# Antibody substitutions against cerato-platanin

Target, cerato-platanin from Sordariomycetes: MKFSILPMIASAMAVSISYDPIYAADLSMGSVACSNGDHGLMAQYPTLGEVPGFPNVGGIPDIAGWDSPSCGTCWKVTIPNGNSIFIRGVDSGRGGFNVNPTAFTKLVGSTEAGRVDNVNYVQVDLSNCINGAN

Starting antibody Fv, with VH and VL each numbered sequentially: VH: EVQLVQSGAEVKKPGSSVKVSCKASGGSFRDDIISWVRQAPGQGLEWMGVILIIRDTANYAQKFQGRVTITADESTSTAYMELSSLRSEDTAVYYCARRVYLNAEDRGIYWGQGTLVTVSS VL: NFMLTQPHSVSESPGKTVTISCTRSSGSIEKDGAQWYQQRPGSAPTTVIYENFFRHSGVPDRFSGSIDSSSNSASLTISGLKTEDEADYYCQSFDGKPRIYVFGGGTKLTVL

Predicted starting complex, target first:
């Protein structure tokens, strides 16, 4: 009666990165998950372009919805070819990253791919997103 | 379907005010940004100001600061632009423009049909 | 504040390709975005391109937008030029501080 629990049956869905033109400089912060509430950014930054770290912003996996404690956190995203970028979370990524098209192009080289699967990601200090480590 | 319908043409005297309406249909009005843009006869497009509807916050071009007021009424999905202290050089076609973000099928920037305001004595 | 500079006019023959430029004087047009509007005589403007290169619904794929970061410029390219493309074309960009929009002076496209 020994059960070998093999590595999780949960094939955790591979995390991907895509882009969305919604993440434009003039987007109202009231339209994203990190709007108002205790962890929201809207009071300080009425539009997305005012968020320190723009244009390297978007939806991230750790923001599940409105007022997530992960609002405003910084993440290093690495794609299979080894290129990486720092993304500041402002919205739900619906299980992945969904970022400003300029940030995506910097990471991937063009918008032609639409999405890149199997990315590695880790939370990093906010200074990486704000002080231009990209 | 996304539409913007503006109020009709107006003839005004110098020193008076005009208030133009812009009724939006389709999409989620609250999440949008509405700009007001004017075009004098034979001239280009001139941005006047914008409202972030969810914040109820307007911002204006410096040229119009103090004379223009932009508001929105979420209950009627209608934006308004009021321009005071009218002069003959305010004769123009006034447009509203709506930036729609959330619905991917409707995403884009939509324009009203324009409202001619003529300022003459 | 910044300015957006467009040529006053361009002309080209039907079937050919034309490119209209829009140069931003300060900040980053790539970061802040560029929009392109078409205005036929006597009509309201309509949107051709938003956010640098995304075509508005109903816009033919012979219209395309592009960015040149090194010159801080946007371009609207119209291939397979048709007589109905004759119009005024305006570029626009946004600045998050102080949340302003700026239009270019417009370009009259003549199709000869």
């Amino acid at each position: 009666m020994k059960f070998s629990i093999l590595p999780m049956i949960a094939s955790a869905m591979a995390v991907s990165i895509s882009y969305d033109p919604i993440y434009a400089a003039d987007l109202s912060m009231g339209s994203v998950a990190c709007s108002n509430g205790d962890h929201g950014l809207m009071a300080q930054y009425p539009t997305l372009g005012e968020v320190p770290g723009f244009p390297n912003v978007g939806g991230i996996p750790d923001i599940a919805g409105w007022d997530s404690p992960s609002c405003g956190t910084c993440w290093k995203v690495t794609i299979p070819n080894g290129n990486s970028i720092f993304i500041r979370g402002v919205d739900s990524g619906r299980g992945g990253f969904n970022v400003n098209p300029t940030a995506f192009t910097k990471l991937v080289g063009s918008t032609e791919a639409g999405r890149v699967d199997n990315v590695n990601y880790v939370q990093v200090d906010l200074s990486n997103c704000i002080n231009g480590a990209n | 379907e996304v539409q913007l319908v503006q109020s009709g043409a107006e003839v005004k005297k110098p020193g008076s005010s005009v208030k133009v309406s812009c009724k939006a249909s389709g999409g989620s009005f609250r999440d949008d940004i509405i700009s007001w843009v004017r075009q004098a006869p034979g001239q280009g497009l001139e941005w006047m100001g914008v409202i972030l509807i969810i914040r109820d916050t307007a911002n204006y071009a410096q040229k119009f600061q103090g004379r223009v007021t932009i508001t929105a009424d979420e209950s009627t999905s209608t934006a308004y632009m009021e321009l005071s202290s009218l002069r003959s050089e305010d004769t123009a076609v006034y447009y509203c423009a709506r930036r729609v973000y959330l619905n991917a099928e409707d995403r884009g920037i939509y324009w009203g049909q324009g409202t001619l305001v003529t300022v003459s004595s | 504040n910044f300015m957006l500079t467009q040529p006053h006019s361009v002309s080209e023959s039907p079937g050919k390709t034309v490119t209209i430029s829009c140069t931003r004087s300060s900040g980053s047009i790539e970061k802040d975005g560029a929009q392109w509007y078409q205005q036929r005589p006597g009509s309201a403007p309509t949107t051709v391109i938003y956010e640098n290169f995304f075509r508005h619904s109903g816009v033919p794929d012979r219209f395309s937008g592009s960015i040149d970061s090194s010159s801080n410029s946007a371009s609207l390219t119209i291939s397979g030029l048709k007589t109905e493309d004759e119009a005024d074309y305006y570029c626009q960009s946004f600045d998050g501080k102080p949340r302003i929009y700026v239009f270019g002076g417009g370009t009259k496209l003549t199709v000869l």

All structures and outcomes here are computed predictions, untested by experiment.

## 1. VH Y101I

Does VH Y101I leave affinity intact? No, predicted affinity drops sharply.

In the starting design, this CDR-H3 tyrosine lies against target I22, D26 and L27, hydrogen-bonding to D26 and to the backbone of both D26 and L27. The mutant has no reliable placement on the target, plausibly because isoleucine offers neither a broad ring nor a hydroxyl.

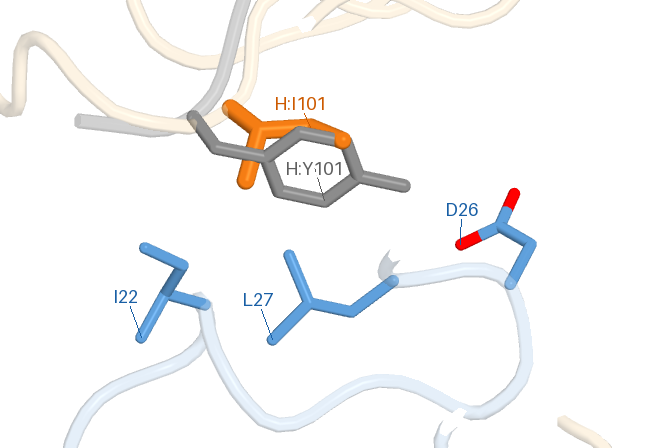
VH Y101I, with the old side chain in gray, the new one in orange, and target I22, D26 and L27 in blue. Each close-up shows one of several predicted models, with close polar atoms joined by dashes; the text counts only contacts that most of the models share.

## 2. VH R99Y

Is VH R99Y expected to improve, impair or maintain binding? It likely impairs it severely.

VH R99, in CDR-H3, forms a salt bridge with target D26. Tyrosine removes the positive charge and adds a rigid ring, and either could explain why the mutant's position becomes uncertain.

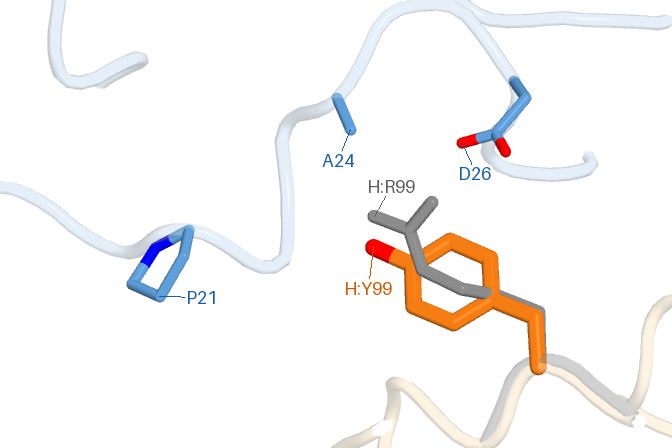
VH R99Y laid onto the working design's pose, with target P21, A24 and D26.

## 3. VH D31N

Would VH D31N compromise the antibody's hold? Yes, the predicted hold is far weaker.

This CDR-H1 aspartate only grazes target S31. Asparagine keeps its shape and removes its charge, yet no dependable complex emerges. So faint a contact does not explain so large a loss.

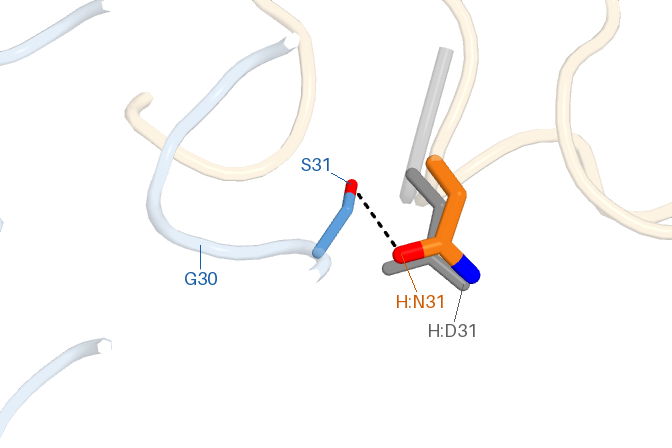
VH D31N beside target G30 and S31.

## 4. VL E51G

With VL E51G, is binding tightened or loosened? Greatly loosened, by the look of the prediction.

VL E51, in CDR-L2, rests against target P21 and A24, close to the like charge of D26. Glycine removes that possible repulsion, but the mutant cannot be placed with confidence. Lost packing or a more flexible loop may outweigh any relief.

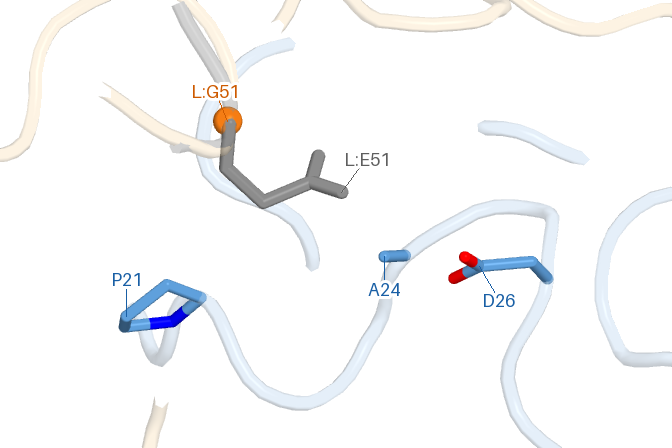
VL E51G laid onto the working design's pose, with target P21, A24 and D26.

## 5. VL R99E

Is there any binding benefit from VL R99E? None; it is a major predicted liability.

This CDR-L3 arginine runs along target P46, T47 and E50 and forms a salt bridge with E50. The mutant's binding geometry is unresolved, probably because glutamate turns that attraction into repulsion.

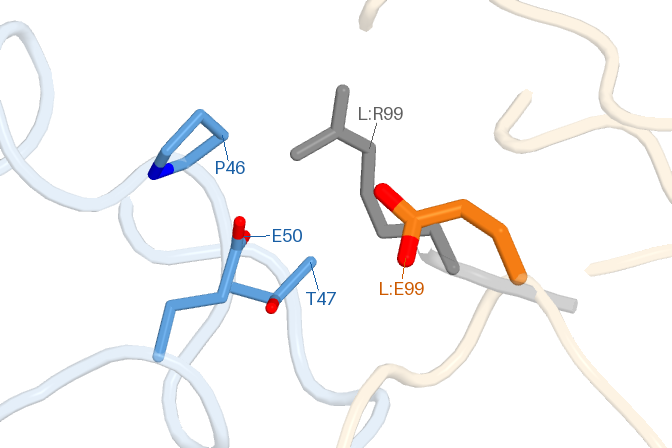
VL R99E with target P46, T47 and E50.

## 6. VH R99N

Does affinity survive VH R99N? No, computed affinity falls steeply.

Short, neutral asparagine cannot replace the salt bridge to target D26, and the mutant finds no convincing fit. Since both a large and a small neutral replacement fare badly, arginine's charge and reach seem to be what matter.

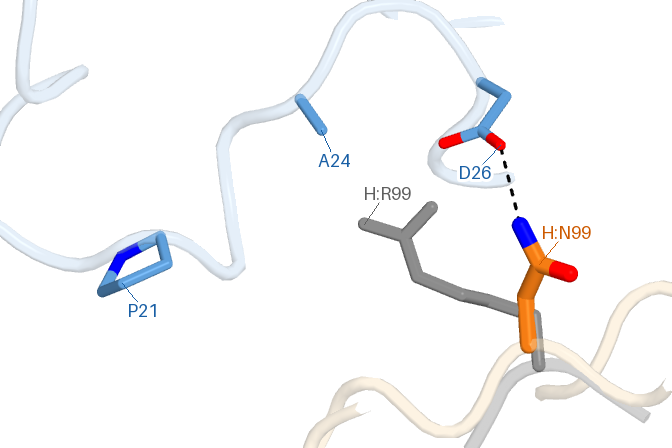
VH R99N with target P21, A24 and D26.

## 7. VH Y101W

Should we expect VH Y101W to improve, impair or maintain binding? It is predicted to impair it heavily.

Tryptophan keeps an aromatic surface but is bulkier and lacks the hydroxyl, and the mutant has no trustworthy pose. Together with the isoleucine result, this suggests that target I22, D26 and L27 suit tyrosine's particular shape and hydrogen bonding.

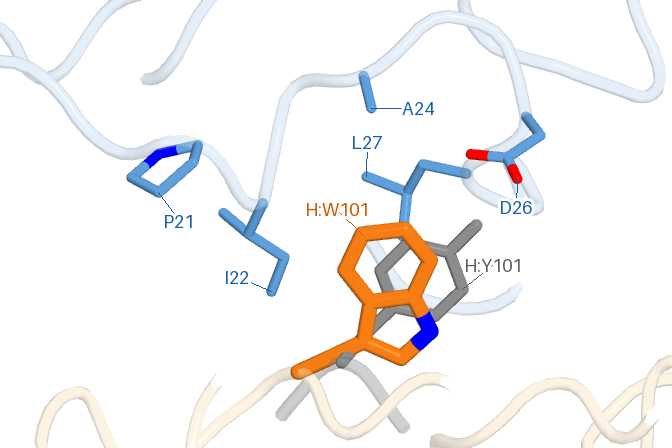
VH Y101W among target P21, I22, A24, D26 and L27.

## 8. VL F94S

Would VL F94S weaken the hold on the target? Yes, the modelled hold suffers badly.

The ring of VL F94, in CDR-L3, sits against target A25 and D26. Small, polar serine would probably leave a gap there, and the mutant's placement is doubtful.

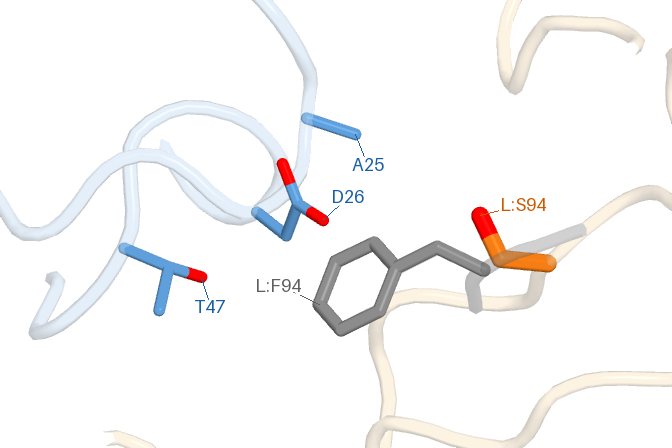
VL F94S with target A25, D26 and T47.

## 9. VH I33S

Does VH I33S tighten or loosen binding? Predicted binding loosens, though less drastically than in the preceding mutants.

VH I33, in CDR-H1, presses against target D26. With serine the complex is uncertain, perhaps because too little nonpolar bulk remains beside that aspartate. The starting sequence is still the working design.

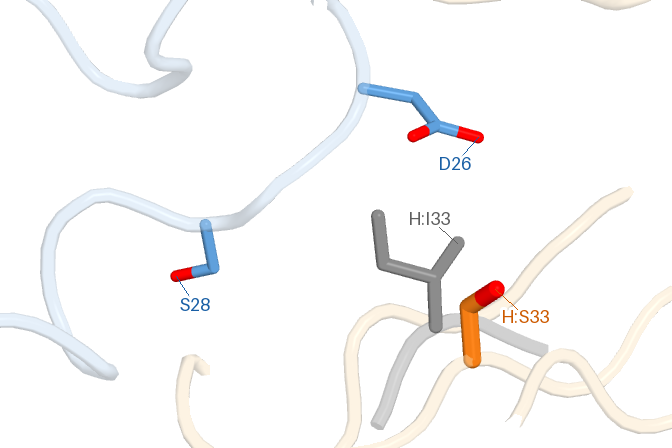
VH I33S near target D26 and S28.

## 10. VH R55L

Does VH R55L bring any binding benefit? Yes, a predicted benefit.

This CDR-H2 arginine touches target M42 and hydrogen-bonds to its backbone. Leucine gives up the hydrogen bond but contacts both M42 and P46. These nonpolar residues plausibly prefer a compact hydrophobic neighbor to a charged one. VH R55L joins the working design.

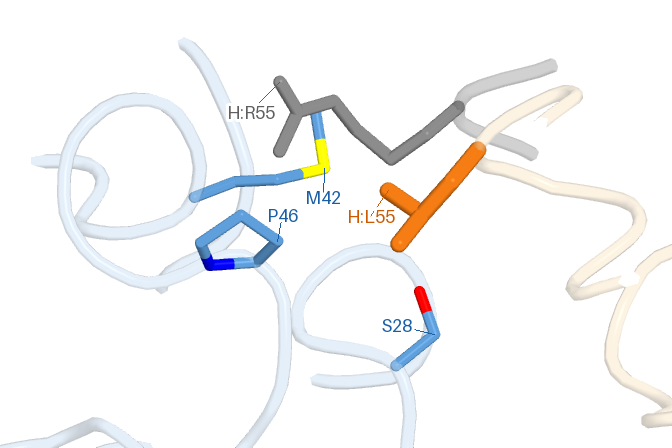
VH R55L with target S28, M42 and P46.

## 11. VL K31D

Does VL K31D leave affinity unchanged? No, predicted affinity actually increases.

In CDR-L1, lysine lies against target F54 and P55, whereas the shorter aspartate reaches only P55. The contacts do not explain the gain, although the reversed charge may suit its surroundings better. The working design now carries VL K31D alongside VH R55L.

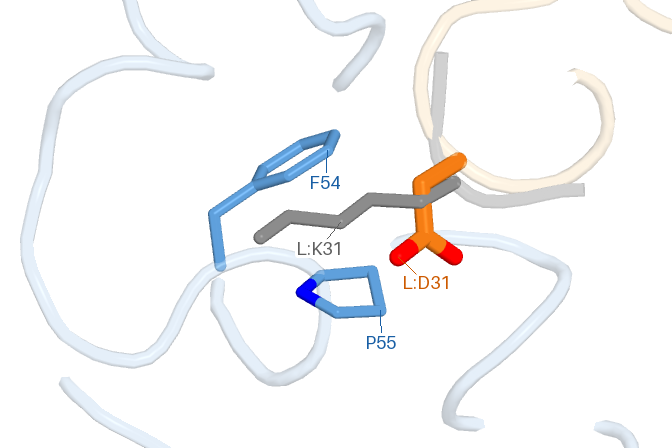
VL K31D beside target F54 and P55.

## 12. VL F54L

Is VL F54L likely to improve, impair or maintain binding? The prediction is a large impairment.

This CDR-L2 phenylalanine spans target Y19, P21 and P101, while leucine keeps only P21. Elsewhere, VH L55 loses a contact it has with target S28 in the working design. Aromatic rings often stack well against proline and tyrosine, which may be why hydrophobicity alone falls short.

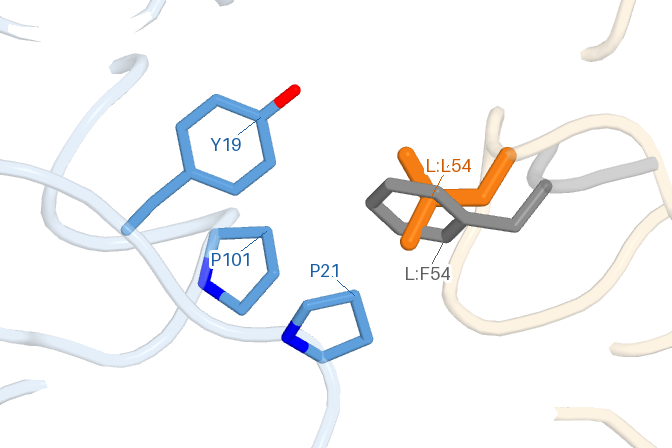
VL F54L with target Y19, P21 and P101.

## 13. VL E51K

Would VL E51K compromise the antibody's grip? Yes, the computed grip is much poorer.

In the working design, VL E51 touches target A24 and remains near D26. Lysine offers a complementary charge, yet the mutant has no credible bound arrangement. As glycine also fares badly, glutamate may have a structural role that its target contacts do not reveal.

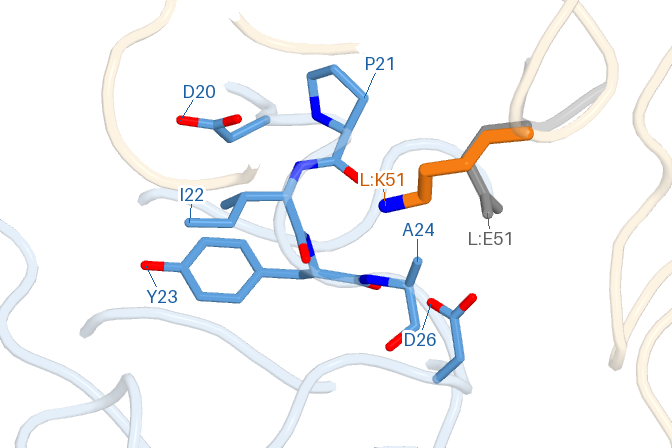
VL E51K laid onto the working design's pose, with target D20, P21, I22, Y23, A24 and D26.

## 14. VL D32N

With VL D32N, is binding tighter or looser? Seemingly neither, according to the prediction.

Aspartate and asparagine both just brush target A25 from CDR-L1, so this charge appears to matter little. The working design keeps VL D32.

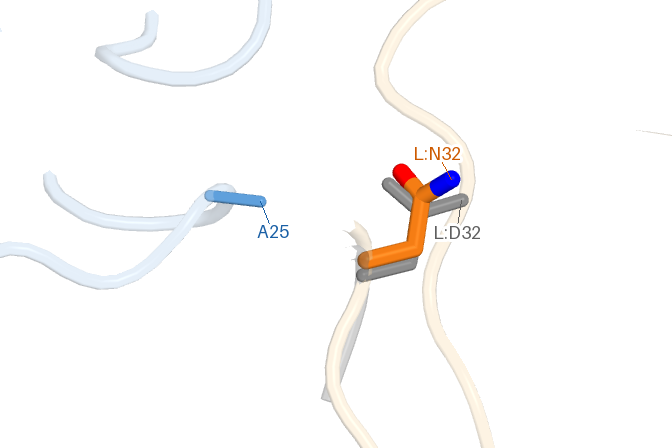
VL D32N next to target A25.

## 15. VL G96V

Is any binding gained from VL G96V? Yes, a gain is predicted.

This CDR-L3 glycine hardly reaches target E50, while valine settles against both G49 and E50. Its branched side chain probably fills space that glycine leaves empty. VL G96V is carried into the working design.

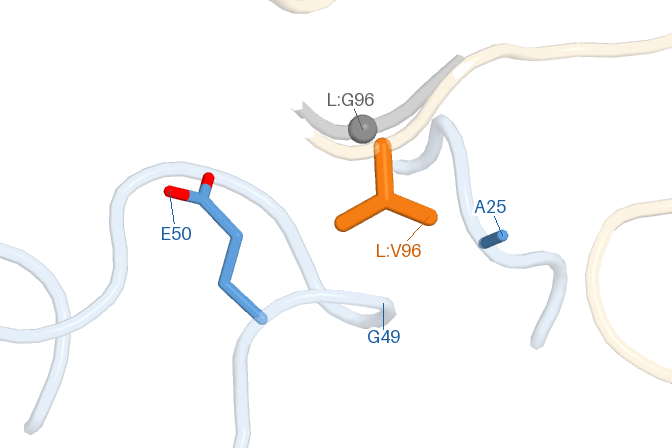
VL G96V with target A25, G49 and E50.

## 16. VH I33L

Does VH I33L leave affinity intact? Yes, predicted affinity is about the same.

Leucine meets target D26 as isoleucine does, suggesting that similar nonpolar bulk suffices. Elsewhere, VH R99 gains packing against target D26 and VH R107 against target P21, without a clear advantage. The working design retains VH I33.

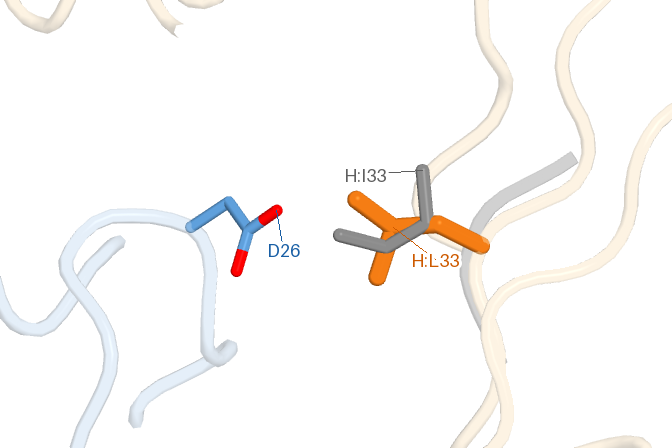
VH I33L beside target D26.

## 17. VH I33D

Would you expect VH I33D to improve, impair or maintain binding? Modelled binding is severely impaired.

Aspartate would put a negative charge where isoleucine meets target D26, and the mutant cannot be positioned reliably. Repulsion added to lost packing would explain why it costs more than serine, while leucine is tolerated. The working design is unchanged.

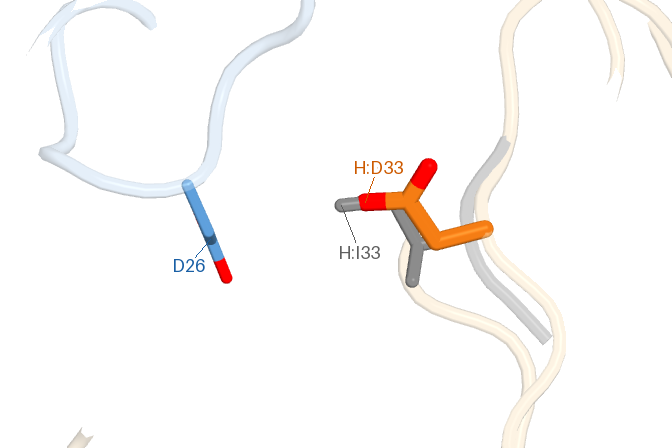
VH I33D laid onto the working design's pose, with target D26.

## The resulting design and what the target favors

The best design in the series combines VH R55L with VL K31D/G96V. It ranks far above the start, and its interface is predicted with confidence.

Its sequence: VH: EVQLVQSGAEVKKPGSSVKVSCKASGGSFRDDIISWVRQAPGQGLEWMGVILIILDTANYAQKFQGRVTITADESTSTAYMELSSLRSEDTAVYYCARRVYLNAEDRGIYWGQGTLVTVSS VL: NFMLTQPHSVSESPGKTVTISCTRSSGSIEDDGAQWYQQRPGSAPTTVIYENFFRHSGVPDRFSGSIDSSSNSASLTISGLKTEDEADYYCQSFDVKPRIYVFGGGTKLTVL

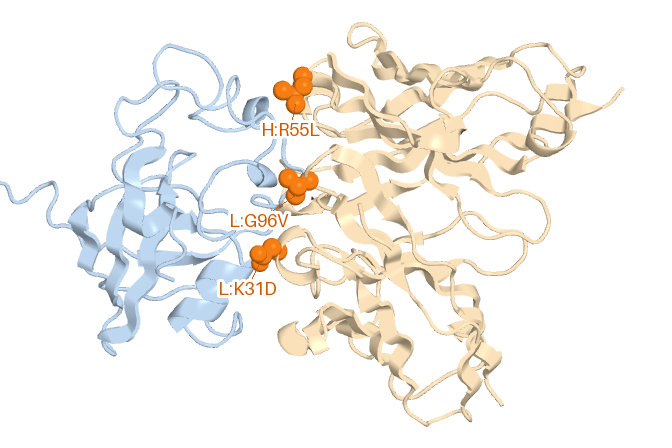
The whole final complex, with the target in pale blue, the antibody in pale orange, and the side chains of VH R55L and VL K31D/G96V as orange spheres.

The predictions favor a binder that surrounds target D26. That means arginine at VH 99 for the salt bridge, tyrosine at VH 101 for packing and hydrogen bonds, isoleucine or leucine at VH 33, and a bulky residue such as phenylalanine at VL 94. VL Y101 also hydrogen-bonds to target D26, and VH R107 pairs with target D20, though no mutant tests either.

Around this center, the predictions favor an aromatic ring at VL 54 against target Y19, P21 and P101, and arginine at VL 99 opposite target E50. Modest hydrophobic side chains suit two more sites: leucine at VH 55 by target M42 and P46, and valine at VL 96 by target G49 and E50. Aspartate at VH 31 and VL 31 and glutamate at VL 51 are also preferred, for reasons the contacts leave open.

The changes predicted to be worth avoiding are acidic residues at VH 33 or VL 99, loss of the charge at VH 99, smaller replacements for the tested aromatic rings, and tryptophan at VH 101. A nearby like charge, as at VL E51, is not by itself a reason to replace a residue.